# Nanobody design against a MIP18 family-like protein

Target, a MIP18 family-like domain-containing protein from Bacteria candidate phyla: MRTEEEVIEILQMIIDPEVAMDIWTLGLVRKINIIDEKNICFVITYTSQMCPAGPAIQEAIRNEMLNIGFEHATIEVTFDPPWTMPEALKTMMGL

Starting nanobody: QVQLQESGGGLVQTGGSLRLSCKASGRTLRNFFVAWSRQAPGKQREFVASITVRVGRTYYSGSVKGRFTVSRDNAKETVYLQMNDLKPEDSAVYYCAALDVSGSDKYEEEDVYWGRGTQVTVSS

Co-folded model of the target and the binder:
Amino acid sequence: MRTEEEVIEILQMIIDPEVAMDIWTLGLVRKINIIDEKNICFVITYTSQMCPAGPAIQEAIRNEMLNIGFEHATIEVTFDPPWTMPEALKTMMGL
Amino acid sequence: QVQLQESGGGLVQTGGSLRLSCKASGRTLRNFFVAWSRQAPGKQREFVASITVRVGRTYYSGSVKGRFTVSRDNAKETVYLQMNDLKPEDSAVYYCAALDVSGSDKYEEEDVYWGRGTQVTVSS
């Protein structure tokens, strides 16, 4: 069965084109639930409610989960609470 | 706990090159986001470059893109900043900083580990 660490590594390869940084480091992935060897669920958010890259981000997640052996990847999107840039990243990146 | 030590700074002529090192002790950097920043006298600290160590993903400020390269050596627990075509405006104290990004927790400013810095001076 895949580990959460293996999933996180893949999420670090998926870029939010609006910020040009990976979705994991940005804090866009709020929950990973590996149900079994074939089923995984995510709760994610976006930098804004009107994110035009949203469908592409979801497709990238689904495709990468299939590539590592899952049969189903379910994605829930939430804006509660709204996303804000993590304070640590602001400090490190001058944002 | 992780402790960061920068090294490799010094005096160099315009157009020269330097390689900075950020060596970690206490913990492996595998799950860390590592960034270089710099601060010149009388100026605010500014971002230079970063790397997500696990996957090797790098990011550069516009002022250094094409001239500087971040890399890693996981066996030595070290992140490097290769600085080429140096200019007087690159003169600053360079700091490395590290943030453990292995968890889904919200990352606060207090979670960042900082090195003490290394001086880079580029003469005309």

The site on the target spans an acidic helix carrying Glu5, Glu9 and Gln12, a central stretch around Trp24 and Thr25, and a C-terminal helix presenting Ala88, Leu89, Met92 and Met93. Numbering is sequential along each chain, with no antibody scheme applied.

All structures and binding changes here are computed, not measured. Each candidate is compared with the parent sequence, the best design up to that point.

## The methionine patch and CDR3

The first candidate changes phenylalanine 33 to tyrosine and serine 104 to proline. Under these edits, predicted binding is better. Tyr33 in CDR1 keeps the target's Thr25, Leu89 and Met92 while exchanging Met93 for Met21. In CDR3, Pro104 rests against the target's Trp24, which serine only grazes. Either edit could be responsible, and both enter the parent sequence.

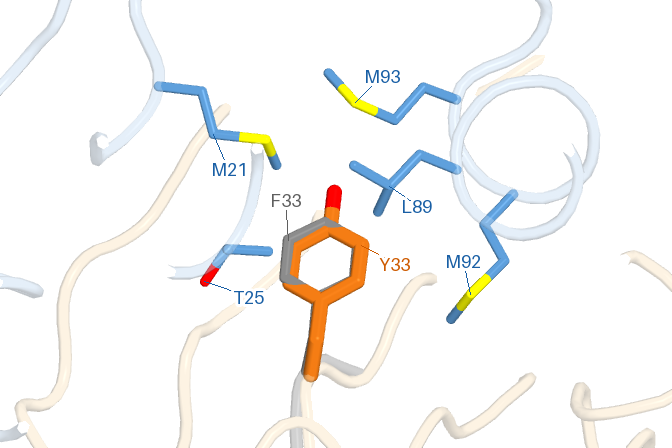
Phenylalanine 33 to tyrosine, with the old side chain gray, the new one orange, and target Met21, Thr25, Leu89, Met92 and Met93 blue. Throughout, dashed lines are the polar contacts of just the one model drawn; the description keeps to bonds found in a majority of the models.

Once alanine 98 to methionine and tyrosine 107 to threonine are in the sequence, affinity is expected to be lower. Met98, like alanine, hardly reaches the target's Met92. Thr107 keeps a backbone hydrogen bond to the target's Glu87 but loses the bond to Ala88 and the packing on Pro86. Those losses are a plausible cause, though the edits are not separated. Both are dropped.

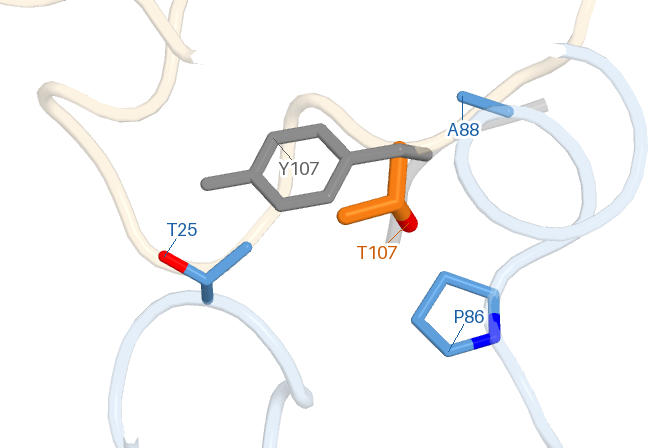
Tyrosine 107 to threonine, beside target Thr25, Pro86 and Ala88.

## The acidic helix

With arginine 54 to glycine, the binder is predicted to hold the target less firmly. Arg54 in CDR2 lies against the target's Glu5 and Glu9 and forms salt bridges with them, whereas glycine makes no lasting contact. Removing the whole side chain may cost both contact and loop rigidity. Arginine stays.

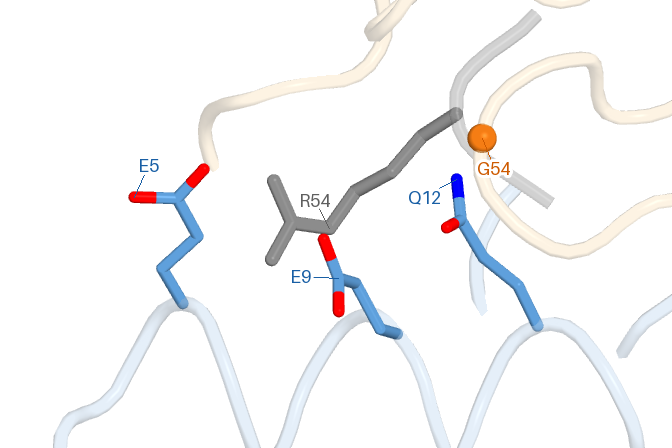
Arginine 54 to glycine, beside target Glu5, Glu9 and Gln12.

Under threonine 52 to valine, modelled binding is better. This CDR2 threonine only skims the target's Gln12, Asp22 and Thr25, while valine packs against Gln12. Replacing a hydroxyl with a methyl preserves the shape and may avoid burying a polar group that lacks a good partner. Val52 joins the parent sequence.

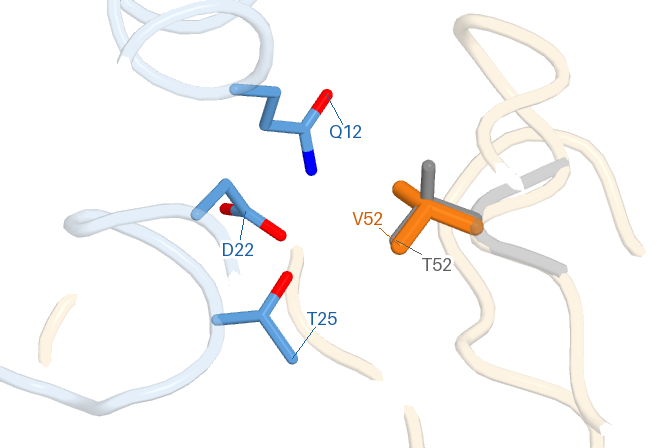
Threonine 52 to valine, beside target Gln12, Asp22 and Thr25.

Once the binder's arginine 30 is changed to tyrosine, predicted affinity is essentially unchanged. A salt bridge from CDR1 to the target's Glu5 gives way to glancing contact with Glu5 and Glu9. That ion pair seems to contribute little, perhaps because water competes for both charges. The edit is not kept.

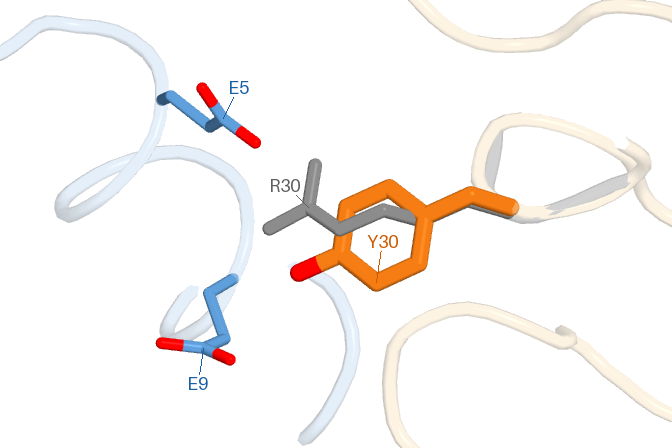
Binder arginine 30 to tyrosine, beside target Glu5 and Glu9.

## The C-terminal helix and central backbone

With tyrosine 33 back to phenylalanine and valine 112 to isoleucine, the binder is expected to hold the target more firmly. Phe33 regains the target's Met93 while keeping Met21, and the longer Ile112 in CDR3 adds Thr91 to its contacts with Ala88 and Met92. The binder's Tyr59 also shifts its packing from Ala20 to Met93, and Arg54 gains a hydrogen bond to Gln12. Fuller coverage of this oily surface is a likely explanation, although neither edit is isolated. Both carry forward.

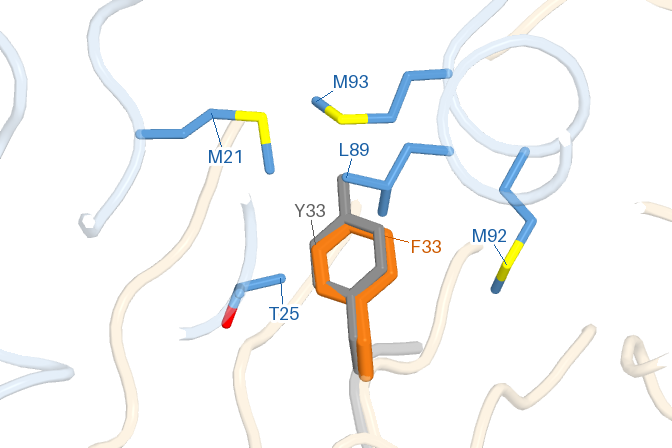
Tyrosine 33 to phenylalanine, among target Met21, Thr25, Leu89, Met92 and Met93.

Under tyrosine 107 to arginine, computed binding is better. Tyrosine's backbone hydrogen bonds to the target's Glu87 and Ala88 go, but arginine keeps Pro86, packs on Gly27 and hydrogen bonds to the backbone of Trp24 and Thr25. A long side chain tipped with hydrogen bond donors probably suits the backbone carbonyls there. The binder's Leu99 also gains Leu89, while its Lys106 loses a hydrogen bond to Thr84 and its Glu109 stops packing on Thr91. Arg107 enters the parent sequence.

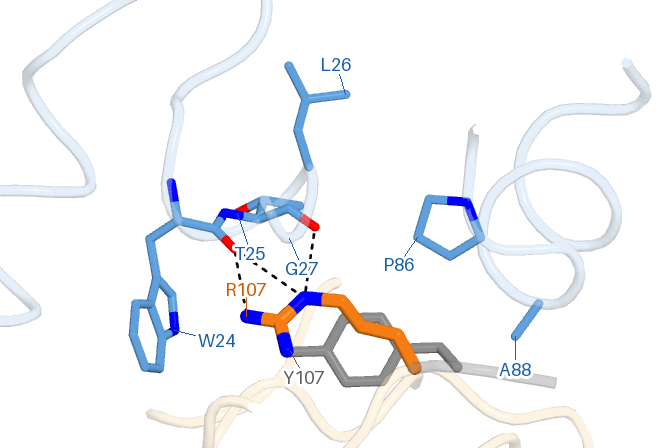
Tyrosine 107 to arginine, beside target Trp24, Thr25, Leu26, Gly27, Pro86 and Ala88.

## Around Gln12 and Trp24

Once arginine 54 to tyrosine and valine 55 to phenylalanine are in the sequence, affinity is predicted to be lower. Tyr54 packs on and hydrogen bonds to the target's Glu9 but abandons Gln12, and Phe55 reaches only the Gln12 and Met13 that valine already covers. Adjacent rings may fit this helix poorly. New binder contacts, from Asn31 to Glu5 and from Val101 and Arg107 to Trp24, do not compensate. Both edits are dropped.

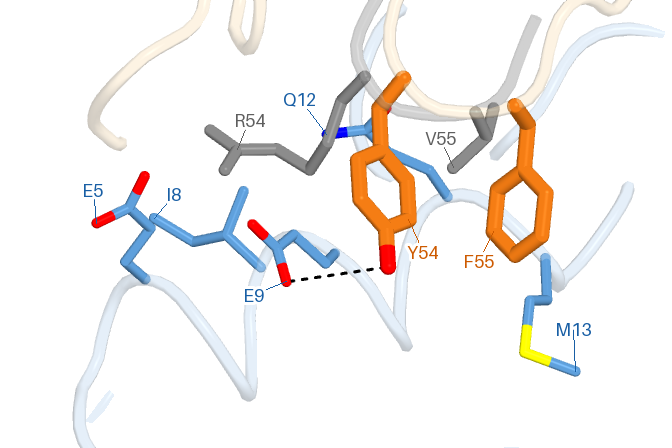
Arginine 54 to tyrosine and valine 55 to phenylalanine, along target Glu5, Ile8, Glu9, Gln12 and Met13.

With valine 101 to isoleucine and proline 104 to threonine, the modelled binder holds the target about as firmly. Ile101 keeps the backbone hydrogen bond to the target's Trp24 and adds packing on Thr25. Thr104 meets the target's Trp24 and Arg30 as proline does, and the binder's Arg57 gains a salt bridge to Asp22. The added contacts bring no clear benefit, and the parent sequence stands.

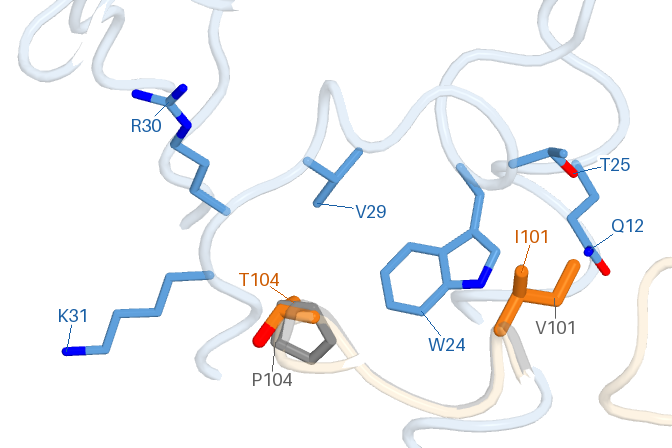
Valine 101 to isoleucine and proline 104 to threonine, near target Gln12, Trp24, Thr25, Val29, Arg30 and Lys31.

## The rim of the site

Under glutamate 109 to arginine, predicted binding is largely unaffected. This CDR3 position loses its hydrogen bond to the target's Thr91 and merely brushes Ala88, while the binder's Ile112 loses Met92. Tolerance of a reversed charge suggests a peripheral role for position 109. Glutamate stays.

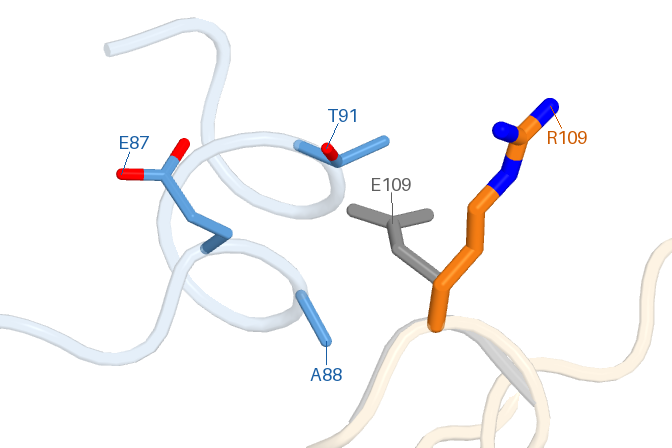
Glutamate 109 to arginine, beside target Glu87, Ala88 and Thr91.

Once asparagine 31 to aspartate and proline 104 to valine are in the sequence, computed affinity is about the same. Asparagine in CDR1 scarcely meets the target's Glu5, and aspartate puts a like charge near it with no evident net penalty. Val104 preserves the packing on the target's Trp24 and Arg30, suggesting that several compact side chains can serve there. Neither edit is kept.

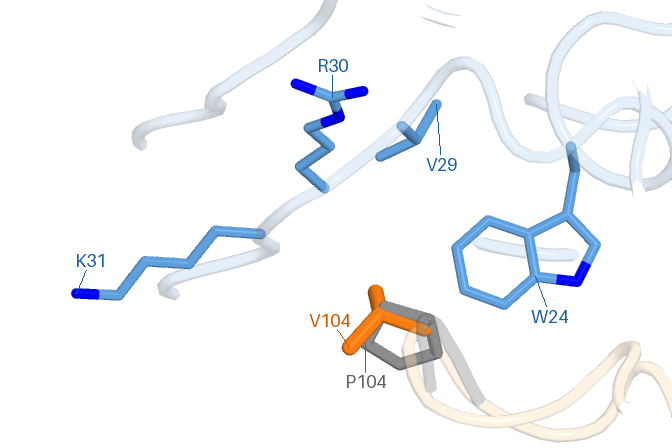
Proline 104 to valine, beside target Trp24, Val29, Arg30 and Lys31.

## The central stretch and Met92

With tyrosine 59 to proline and arginine 107 to glutamate, the binder is expected to hold the target less firmly. Tyr59 in CDR2 hydrogen bonds to the target's Ala20 backbone and covers Met21 and Met93, whereas proline only grazes Met21. Glu107 cannot donate to carbonyls through its side chain, and trades arginine's contacts for a backbone bond to Ala88. Neighboring contacts rearrange too, with the binder's Arg57 bonding to Ala20 and its Leu99 losing Leu89. Either edit could explain the decline, and both are dropped.

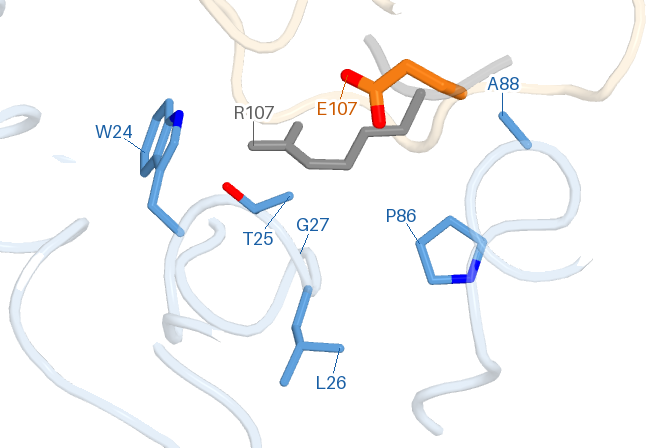
Arginine 107 to glutamate, beside target Trp24, Thr25, Leu26, Gly27, Pro86 and Ala88.

Under isoleucine 112 to leucine, modelled binding is about the same. Leucine keeps the target's Ala88 and Met92 but releases Thr91, as does the binder's Glu109. Contact with Thr91 therefore looks dispensable. Isoleucine stays.

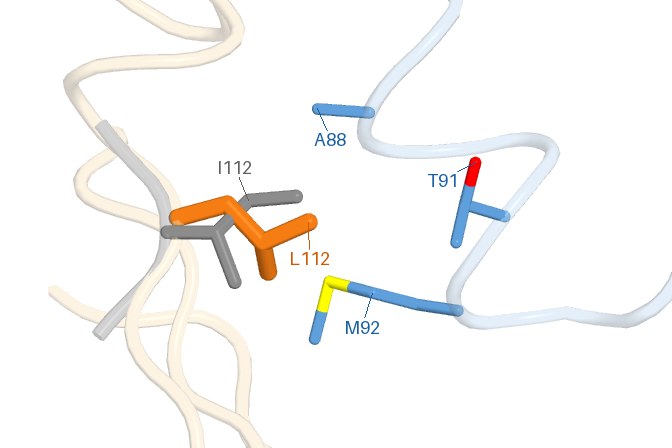
Isoleucine 112 to leucine, beside target Ala88, Thr91 and Met92.

## The CDR2 face

Once serine 50 to arginine and valine 52 to leucine are in the sequence, predicted affinity is lower. Arg50 packs on the target's Met93 and Leu52 on Gln12, where the parent's serine and valine make only light contact. However, the binder's Phe33 and Tyr59 both lose Met21, and its Arg57 loses Ile15. The added bulk may displace these neighbors. Neither edit is kept.

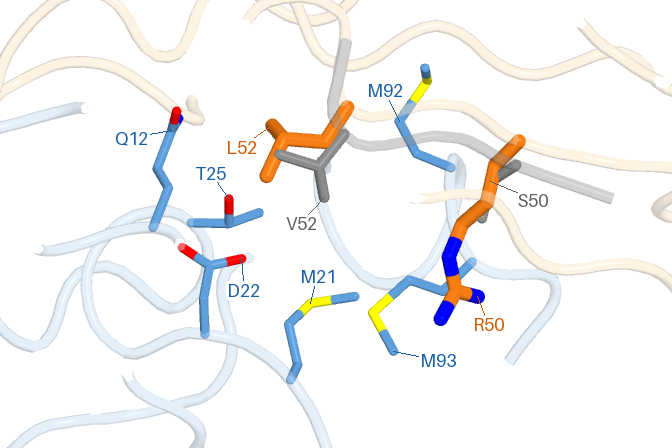
Serine 50 to arginine and valine 52 to leucine, among target Gln12, Met21, Asp22, Thr25, Met92 and Met93.

With valine 52 to leucine alone, the binder is predicted to hold the target about as firmly. Leucine again packs on the target's Gln12, while the binder's Arg54 loses its hydrogen bond there. Since leucine is tolerated, the preceding decline points to Arg50, alone or in combination, perhaps as a large charged group crowding the methionines. Valine stays.

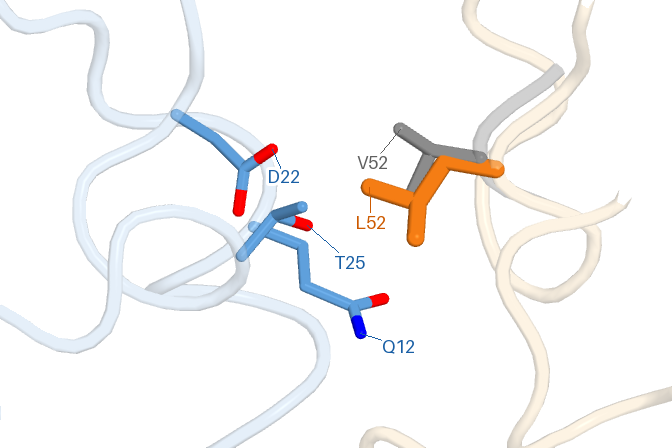
Valine 52 to leucine, beside target Gln12, Asp22 and Thr25.

Under arginine 54 to alanine and valine 101 to isoleucine, computed binding is largely unaffected. Ala54 gives up the hydrogen bond to the target's Gln12 and most contact with Gln12 and Glu9. Ile101 keeps its backbone bond to Trp24 and packs on it, and the binder's Val52 settles against Gln12. These gains may offset the loss, or glycine's earlier penalty may partly reflect flexibility; the contacts do not decide it. The parent sequence stands.

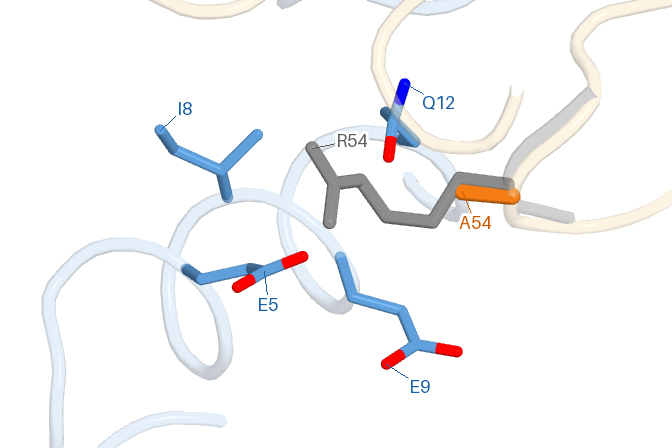
Arginine 54 to alanine, beside target Glu5, Ile8, Glu9 and Gln12.

## The resulting interface

The best design carries threonine 52 to valine, serine 104 to proline, tyrosine 107 to arginine and valine 112 to isoleucine. It is predicted to bind far better than the start, with a confidently modelled interface.

Best design: QVQLQESGGGLVQTGGSLRLSCKASGRTLRNFFVAWSRQAPGKQREFVASIVVRVGRTYYSGSVKGRFTVSRDNAKETVYLQMNDLKPEDSAVYYCAALDVSGPDKREEEDIYWGRGTQVTVSS

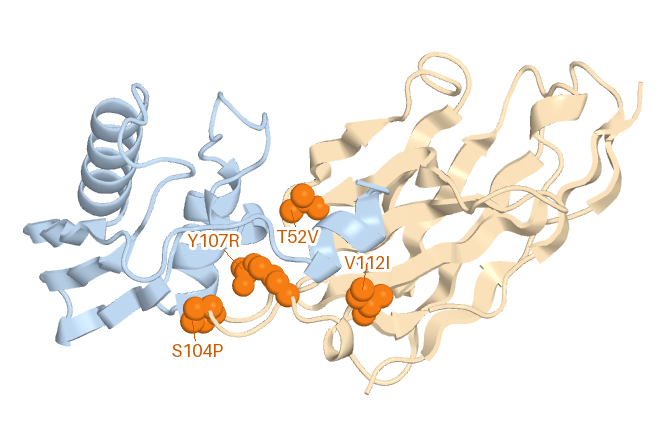
The whole final complex, with the target pale blue, the binder pale orange and side chains that differ from the start as orange spheres.

The predictions favor hydrophobic coverage of the target's Met21, Leu89, Met92 and Met93. The binder supplies it through aromatic Phe33, Phe47 and Tyr59, along with Ala35, Ala97, Leu99 and isoleucine or leucine at 112, though several of these are never varied. Single edits support arginine at binder position 107, donating hydrogen bonds to the target's Trp24 and Thr25 backbone, and a nonpolar valine or leucine at 52, near Gln12. Proline, threonine and valine all appear acceptable at binder position 104, against Trp24.

The charges at binder positions 30 and 109 look optional, and Arg54 is worth keeping without being clearly essential. The predictions argue against glycine at 54, arginine at 50 and paired aromatic rings at 54 and 55. They also disfavor proline at 59, methionine at 98 and threonine or glutamate at 107, although each of these appears only alongside another edit.